# Designing an antibody Fv against yeast POP7

Target, ribonucleases P/MRP protein subunit POP7 of Saccharomyces cerevisiae (residues unprefixed): MALKKNTHNKSTKRVTKHPSLKTLTHKQIHTTIFVKSTTPYVSALKRINKFLDSVHKQGSSYVAVLGMGKAVEKTLALGCHFQDQKNKKIEVYTKTIEVLDEVITEGQADIDMESDVEDDDKETQLKKRAVSGVELRIYV

Starting Fv (heavy chain H:, light chain L:, each numbered sequentially): VH: QVQLVQSGAEVKKPGASVKVSCKAFGYTFTSHFIHWVRQAPGQGLEWVGWILPGFGITNYAQKFQGRVTMTRDTSISTAYMELSRLRSDDTAVYYCARLDVYYDALDIWGQGTMVTVSS VL: DIQMTQSPSSVSASVGDRVTIACRASESINNELNWYQQRPGKAPQLLIYAASNLQSGVPSRFSGSGSGTDFTLTINSLQPEDFATYYCQQHYTLQYTFGGGTKLEIK

Predicted starting complex, target first:
Amino acid sequence: MALKKNTHNKSTKRVTKHPSLKTLTHKQIHTTIFVKSTTPYVSALKRINKFLDSVHKQGSSYVAVLGMGKAVEKTLALGCHFQDQKNKKIEVYTKTIEVLDEVITEGQADIDMESDVEDDDKETQLKKRAVSGVELRIYV
Amino acid sequence: QVQLVQSGAEVKKPGASVKVSCKAFGYTFTSHFIHWVRQAPGQGLEWVGWILPGFGITNYAQKFQGRVTMTRDTSISTAYMELSRLRSDDTAVYYCARLDVYYDALDIWGQGTMVTVSS
Amino acid sequence: DIQMTQSPSSVSASVGDRVTIACRASESINNELNWYQQRPGKAPQLLIYAASNLQSGVPSRFSGSGSGTDFTLTINSLQPEDFATYYCQQHYTLQYTFGGGTKLEIK
């Protein structure tokens, strides 16, 4: 009897693969800001102000600010700043986005999937999860 | 002074609802998240959810989805938490707390509201 | 949801002692952990944010350390006002969770 002496100290790693967001148009690239959880609040403020200064050149009346997951709270706080301190019109849209996580379990490779088999016997699983998101529209 | 002042103690029967208020003083109410946290007698802290008064957007703990509703009245700087279909294990002190967005921490807490659910 | 496990659940100590309280997350939360102090009959108060930064007005005998899954609150030279319950809390996800608490009692 072959013993599976894998100690089952399997470490589970989650590598989030974001589904392709809608391809942004040329106009949207220059009027849309993505806020990540690691984005400094003040840096985001400066970038939004810069985009607001130039949004008319892009034929838009608003700058879009997008935050997903744990960036949602920071994104909403930025909305409050422009509404309360800068007297801007703000629209808020909540979103739920499905994302794919690549869950890597280190151990034996016993799966019949061929193309992404790693050379160190890793096992890869794809799992769906829902991620909260918010879009702010900050009008000039 | 920055402070949060909550409504008084409540006694309810199982199956009823309770609505706790939290009035903010000394800061811009619409700009800060308000969290609700409860503590059963002799037990630890349990997060219930948050509301952002400026937009009325809420986020609830999964355990309370379908039973909790958080609202606000910005004209009187007051947040509310309503919990429905009360059970005896909902007996707790309910706190509101303000989030400091720069530090992602609850820096100002209300005094708590005791809600007792008994037959 | 991320589970936060505190240990010990209670500890007895004397004034002047050094006490260490542990908090473990079920998955990595980087440094997104806060510590709160709750004295008997009072609301919690923020003590430490971002794992290691003292809130304004908190005595320097308090310190926090750790990242990832393992975190520690240390109190050097306990004072009578430090006998309280201590809670860790993660904000790495939108489903906030608290640890179960550690009650610090006078020996």

All structures and binding effects here were computed, and none was measured.

## 1. H:F55L + L:Y92S

H:F55 in CDR-H2 nestled against target G79, C80, Q83, I90 and V92, while L:Y92 in CDR-L3 leaned on K70. With these swaps, predicted binding weakened sharply. The Fv could not be placed reliably, leaving no new contacts to interpret. Both smaller side chains may have given up useful packing.

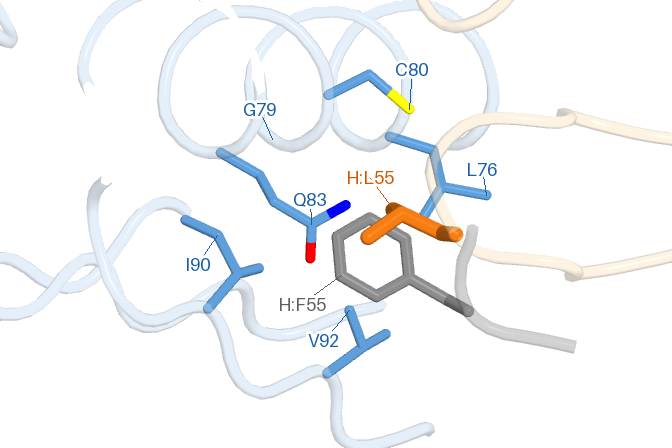
H:F55L (old side chain gray, new orange) with target L76, G79, C80, Q83, I90 and V92 (blue). Each close-up shows one of several predicted models, with close polar atoms joined by dashes; the discussion ignores those that don't recur across predictions.

## 2. H:T30K + L:E32W

H:T30 in CDR-H1 hydrogen-bonded to D84, and L:E32 in CDR-L1 formed a salt bridge with K70. If these swaps went ahead, the baseline was expected to remain much the better binder. No dependable pose emerged. Tryptophan cannot form a salt bridge, but either swap could have been responsible.

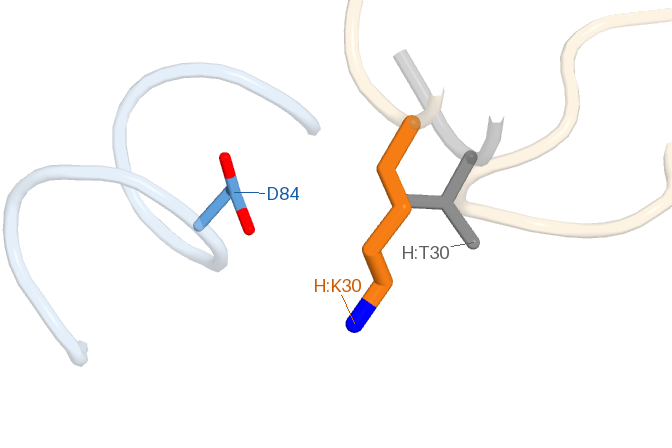
H:T30K with target D84.

## 3. H:L52W + H:V101M

H:L52 in CDR-H2 touched L76 and C80, and H:V101 in CDR-H3 touched A77. This variant's modelled interaction lost much strength against the baseline. Its placement was uncertain; the larger side chains may have crowded the target helix.

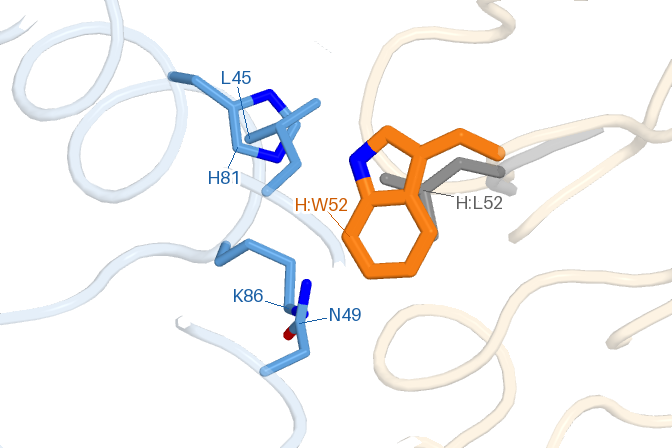
H:L52W with target L45, N49, H81 and K86, the old binder overlaid on the new pose.

## 4. H:T30H + L:Y92Q

H:T30 supplied a hydrogen bond to D84, and L:Y92 rested against K70. With this pair, computed binding fell steeply. No trustworthy contacts were available to explain it, though both positions had now appeared in two unfavorable pairs.

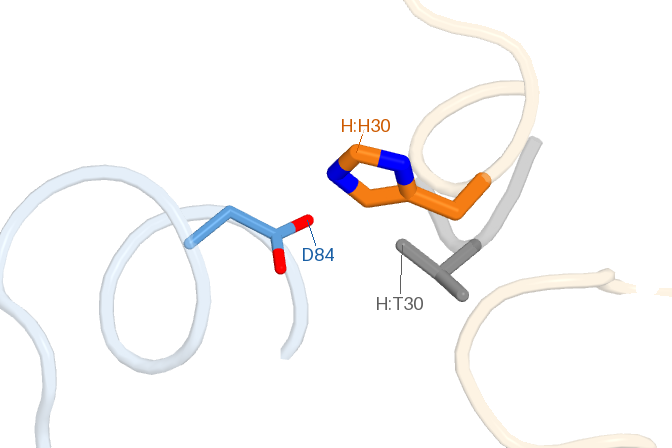
H:T30H with target D84.

## 5. H:S31Y + H:F33Y

In CDR-H1, H:S31 hydrogen-bonded to D84 and H:F33 lay against E73 and L76. Set against this variant, the baseline was predicted to bind far better. The pose was unresolved. Extra bulk at H:31 or a poorly accommodated hydroxyl at H:33 could have interfered.

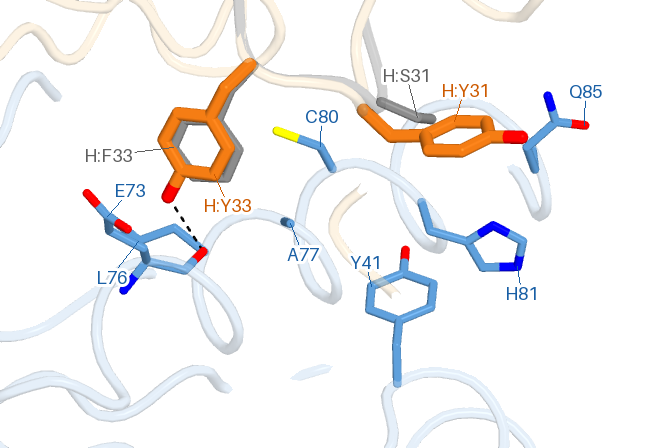
H:S31Y + H:F33Y with target E73, L76, C80 and H81, the old binder overlaid on the new pose.

## 6. H:F33L + L:Y92D

The rings of H:F33 and L:Y92 covered E73 and L76, and K70, respectively. The variant's predicted interaction lost a great deal of strength. Aspartate could in principle pair with K70, but no credible pose supported that, and lost aromatic packing may have mattered more.

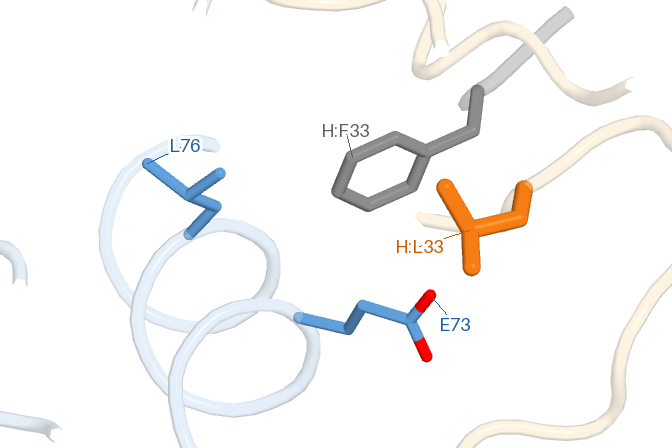
H:F33L with target E73 and L76.

## 7. H:F33H + L:L94I

H:F33 contacted E73 and L76, while L:L94 in CDR-L3 contacted G69 and E73. With these swaps, modelled binding weakened greatly. The Fv found no clear position. A more polar ring or an earlier-branching side chain may have disturbed the fit around E73.

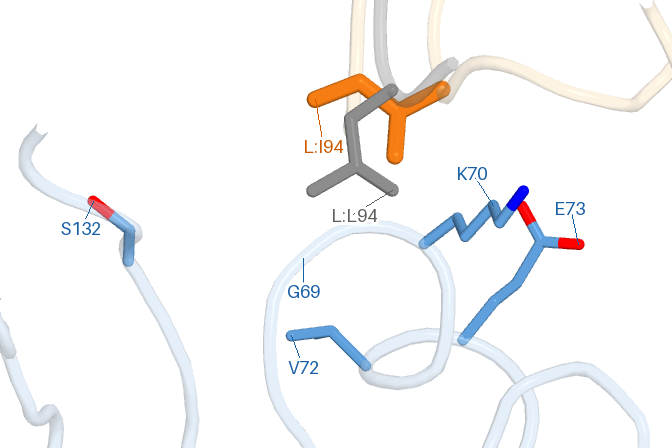
L:L94I with target G69, K70, V72 and E73.

## 8. H:S31W + H:F33L

H:S31 bonded to D84, and H:F33 met E73 and L76. If both were replaced, the baseline was expected to bind far better. The new geometry was unreliable. Every variant lacking H:F33 had fared badly, suggesting that phenylalanine mattered, although none changed it alone.

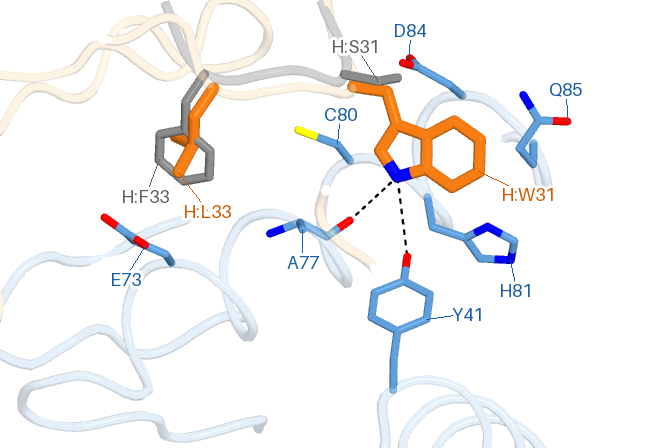
H:S31W + H:F33L with target E73, C80, H81 and D84.

## 9. H:Y102F + L:Y92W

H:Y102 in CDR-H3 sat against Y41, and L:Y92 against K70. The computed interaction lost considerable strength against the baseline, which was still the starting design. No settled pose explained why; keeping both positions aromatic was not enough.

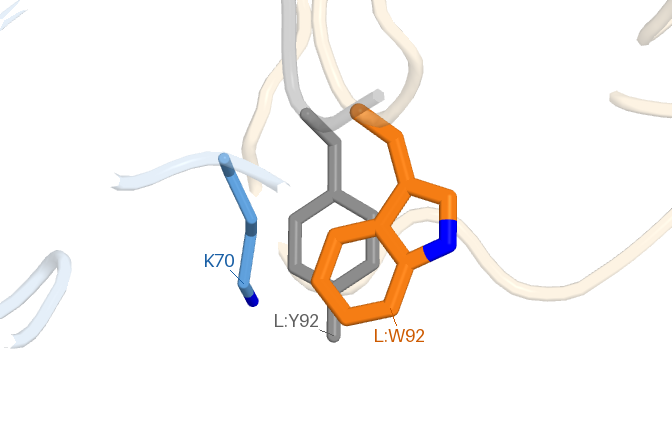
L:Y92W with target K70.

## 10. L:E32D + L:Y96R

L:E32 paired with K70, while L:Y96 in CDR-L3 touched and hydrogen-bonded to E73. With these swaps, predicted binding improved, and both entered the baseline.

L:R96 formed a salt bridge with E73, whereas the shorter L:D32 made no consistent contact. Giving E73 a positive partner was the likelier benefit, especially with acidic H:D104 nearby, but the swaps were not tested separately.

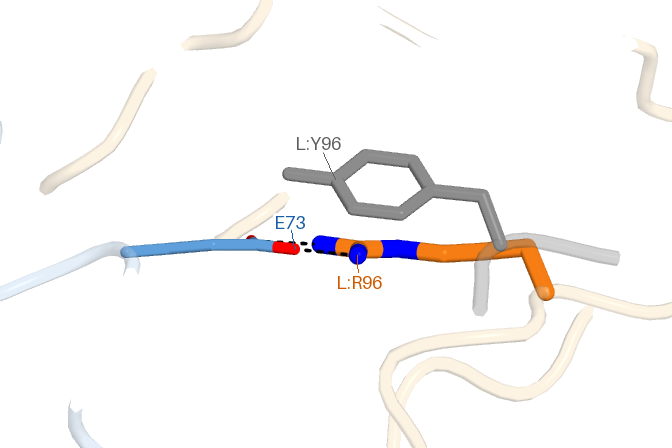
L:Y96R with target E73.

## 11. H:L99F

H:L99 in CDR-H3 only grazed E73. If this swap went ahead, the baseline was expected to be roughly matched, and leucine stayed.

Phenylalanine also just brushed E73, so the larger ring apparently added little. Elsewhere, H:I57 and H:T58 reached M1, and H:D104 no longer sat close to E73, without a clear net benefit.

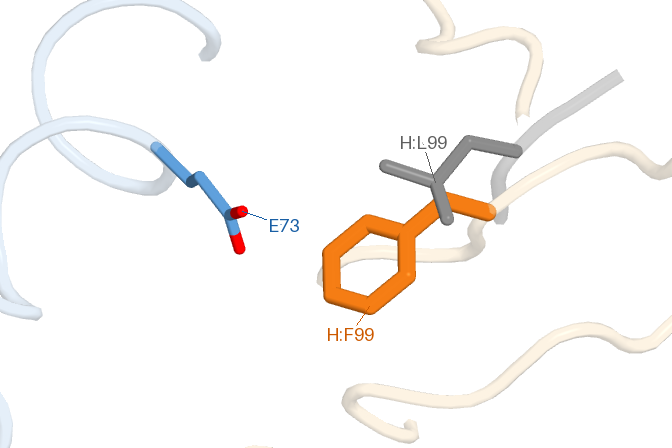
H:L99F with target E73.

## 12. H:Y102D

In this baseline, H:Y102 made only glancing contact with Y41 and V42. The variant's predicted interaction gained strength, and the swap was carried forward.

H:D102 fitted against P40 and Y41, hydrogen-bonded to the Y41 backbone and formed a salt bridge with K74. Its carboxylate probably helped by satisfying a backbone donor and a positive charge together. The pose shifted: H:T28, H:T30 and H:S31 gained packing against Q85, D84 and C80, respectively, while H:S31 lost its D84 bond and H:V101 left A77.

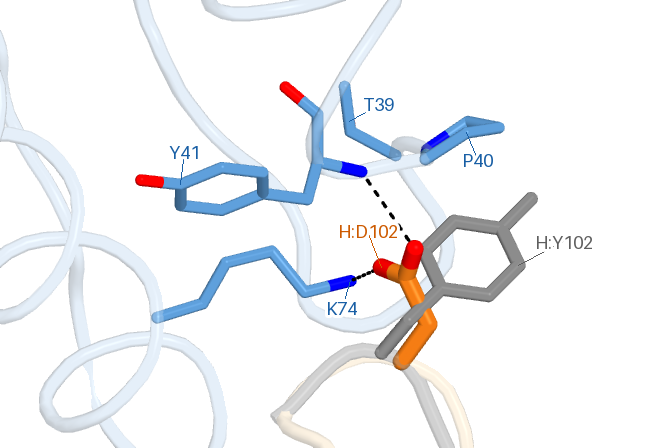
H:Y102D with target T39, P40, Y41 and K74, the old binder overlaid on the new pose.

## 13. H:F33H + L:L94I

The swaps of variant 7 returned, with H:F33 and L:L94 now both resting on E73. With them, predicted binding again dropped steeply. No reliable pose formed, suggesting that the gains elsewhere could not offset a disturbance here.

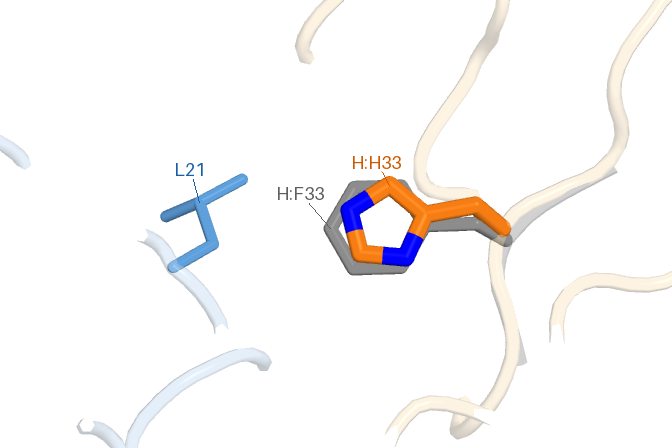
H:F33H with target L21, the old binder overlaid on the new pose.

## 14. H:D102Q

H:D102 engaged P40, Y41 and K74. If glutamine took its place, the baseline was predicted to be much the better binder.

H:Q102 still touched Y41 but lost the backbone hydrogen bond and salt bridge. The pose shifted, undoing the CDR-H1 packing gained in variant 12. A longer, neutral side chain apparently could not stand in for aspartate, despite being polar.

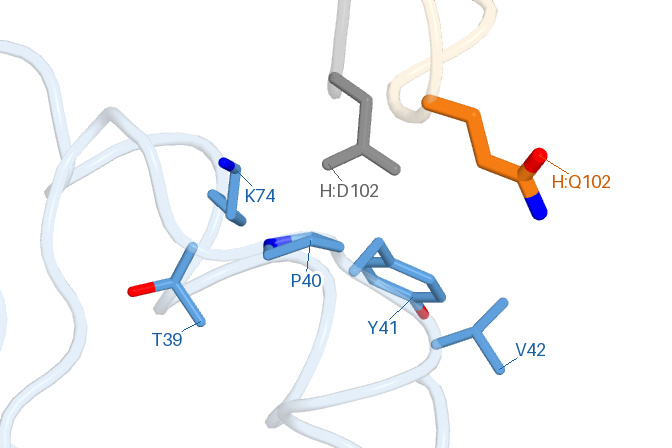
H:D102Q with target P40, Y41, V42 and K74.

## 15. H:S31L + H:D104H

H:S31 touched C80 and H81, while H:D104 sat near the similarly charged E73. This variant's modelled interaction gained strength over the baseline, and both swaps were kept.

H:L31 extended the packing to Q85, and H:H104 lay against S37 and hydrogen-bonded to its backbone. Elsewhere, H:F33 gained L76, H:L99 gained E73 and L:E27 formed a salt bridge with R14, while H:T28 left Q85. Fuller packing and relief of charge repulsion were both plausible causes, and neither was isolated.

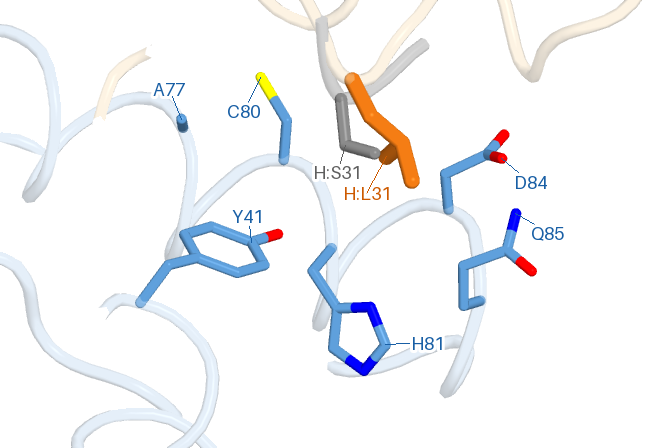
H:S31L with target C80, H81, D84 and Q85.

## 16. H:D102W

H:D102 touched P40 and Y41, bonding to the Y41 backbone and to K74. With tryptophan there, computed binding weakened, so aspartate stayed.

H:W102 pressed against Y41, K74 and L78 but made neither polar bond, and contacts elsewhere rearranged. As with tyrosine and glutamine, surface contact seemed a poor substitute for a well-placed carboxylate.

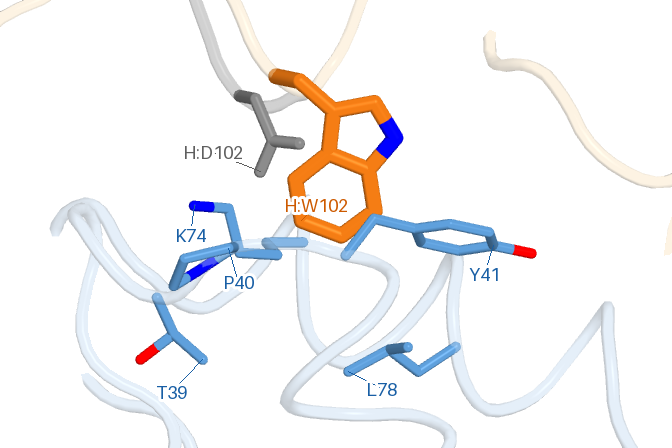
H:D102W with target P40, Y41, K74 and L78.

## 17. H:V101E

H:V101 lay against Y41 and K74. If this swap went ahead, the baseline was expected to be the better binder, and valine was retained.

H:E101 touched K74 and A77 but left Y41 and formed no salt bridge. H:L31 also lost Q85, and L:E27 lost R14. The glutamate probably paid the cost of shedding water without gaining a charge pair.

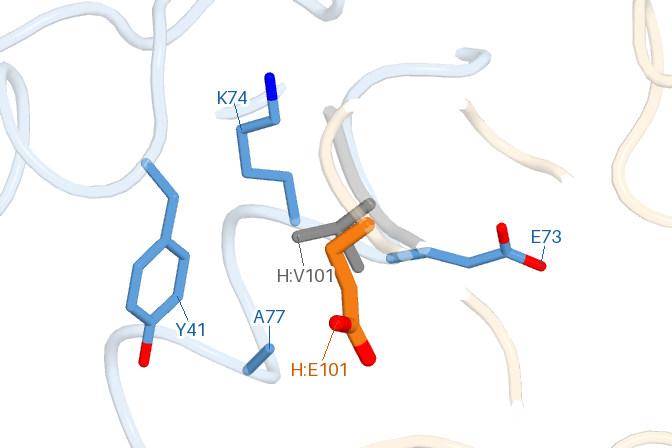
H:V101E with target Y41, E73, K74 and A77.

## The final design

Variant 15 was the best overall, with predicted binding far better than the start and a confidently modelled interface. It carried H:S31L + H:Y102D + H:D104H + L:E32D + L:Y96R.

Final sequence: VH: QVQLVQSGAEVKKPGASVKVSCKAFGYTFTLHFIHWVRQAPGQGLEWVGWILPGFGITNYAQKFQGRVTMTRDTSISTAYMELSRLRSDDTAVYYCARLDVDYHALDIWGQGTMVTVSS VL: DIQMTQSPSSVSASVGDRVTIACRASESINNDLNWYQQRPGKAPQLLIYAASNLQSGVPSRFSGSGSGTDFTLTINSLQPEDFATYYCQQHYTLQRTFGGGTKLEIK

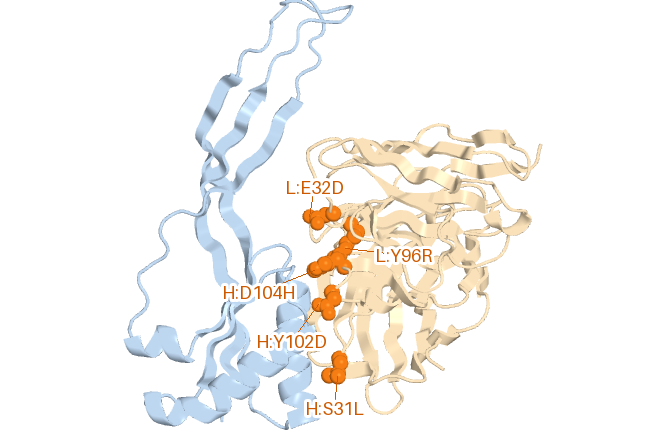
The final complex, with POP7 pale blue, the Fv pale orange and changed side chains as orange spheres.

## What POP7 wants from a binder

The predictions favored hydrophobic cover along the target helix bearing L76 and C80, supplied by leucines at H:31 and H:52 and phenylalanines at H:33 and H:55. L:L94 covered V72 and E73, and H:V101 met Y41 and K74.

Around that patch, they favored precisely placed polar groups. The clearest case was aspartate at H:102, serving both K74 and the Y41 backbone. Paired swaps supported arginine at L:96 opposite E73 and histidine at H:104 beside S37. In the final model, H:W50 also hydrogen-bonded to E73 and H:T30 to D84, L:D32 paired with K70, and L:E27 and L:Y92 engaged R14.

The predictions argued against the neutral residues tried at H:102 and against glutamate at H:101, and found no gain from phenylalanine at H:99. They also disfavored every variant altering H:F33 or L:Y92, although those swaps always came with another.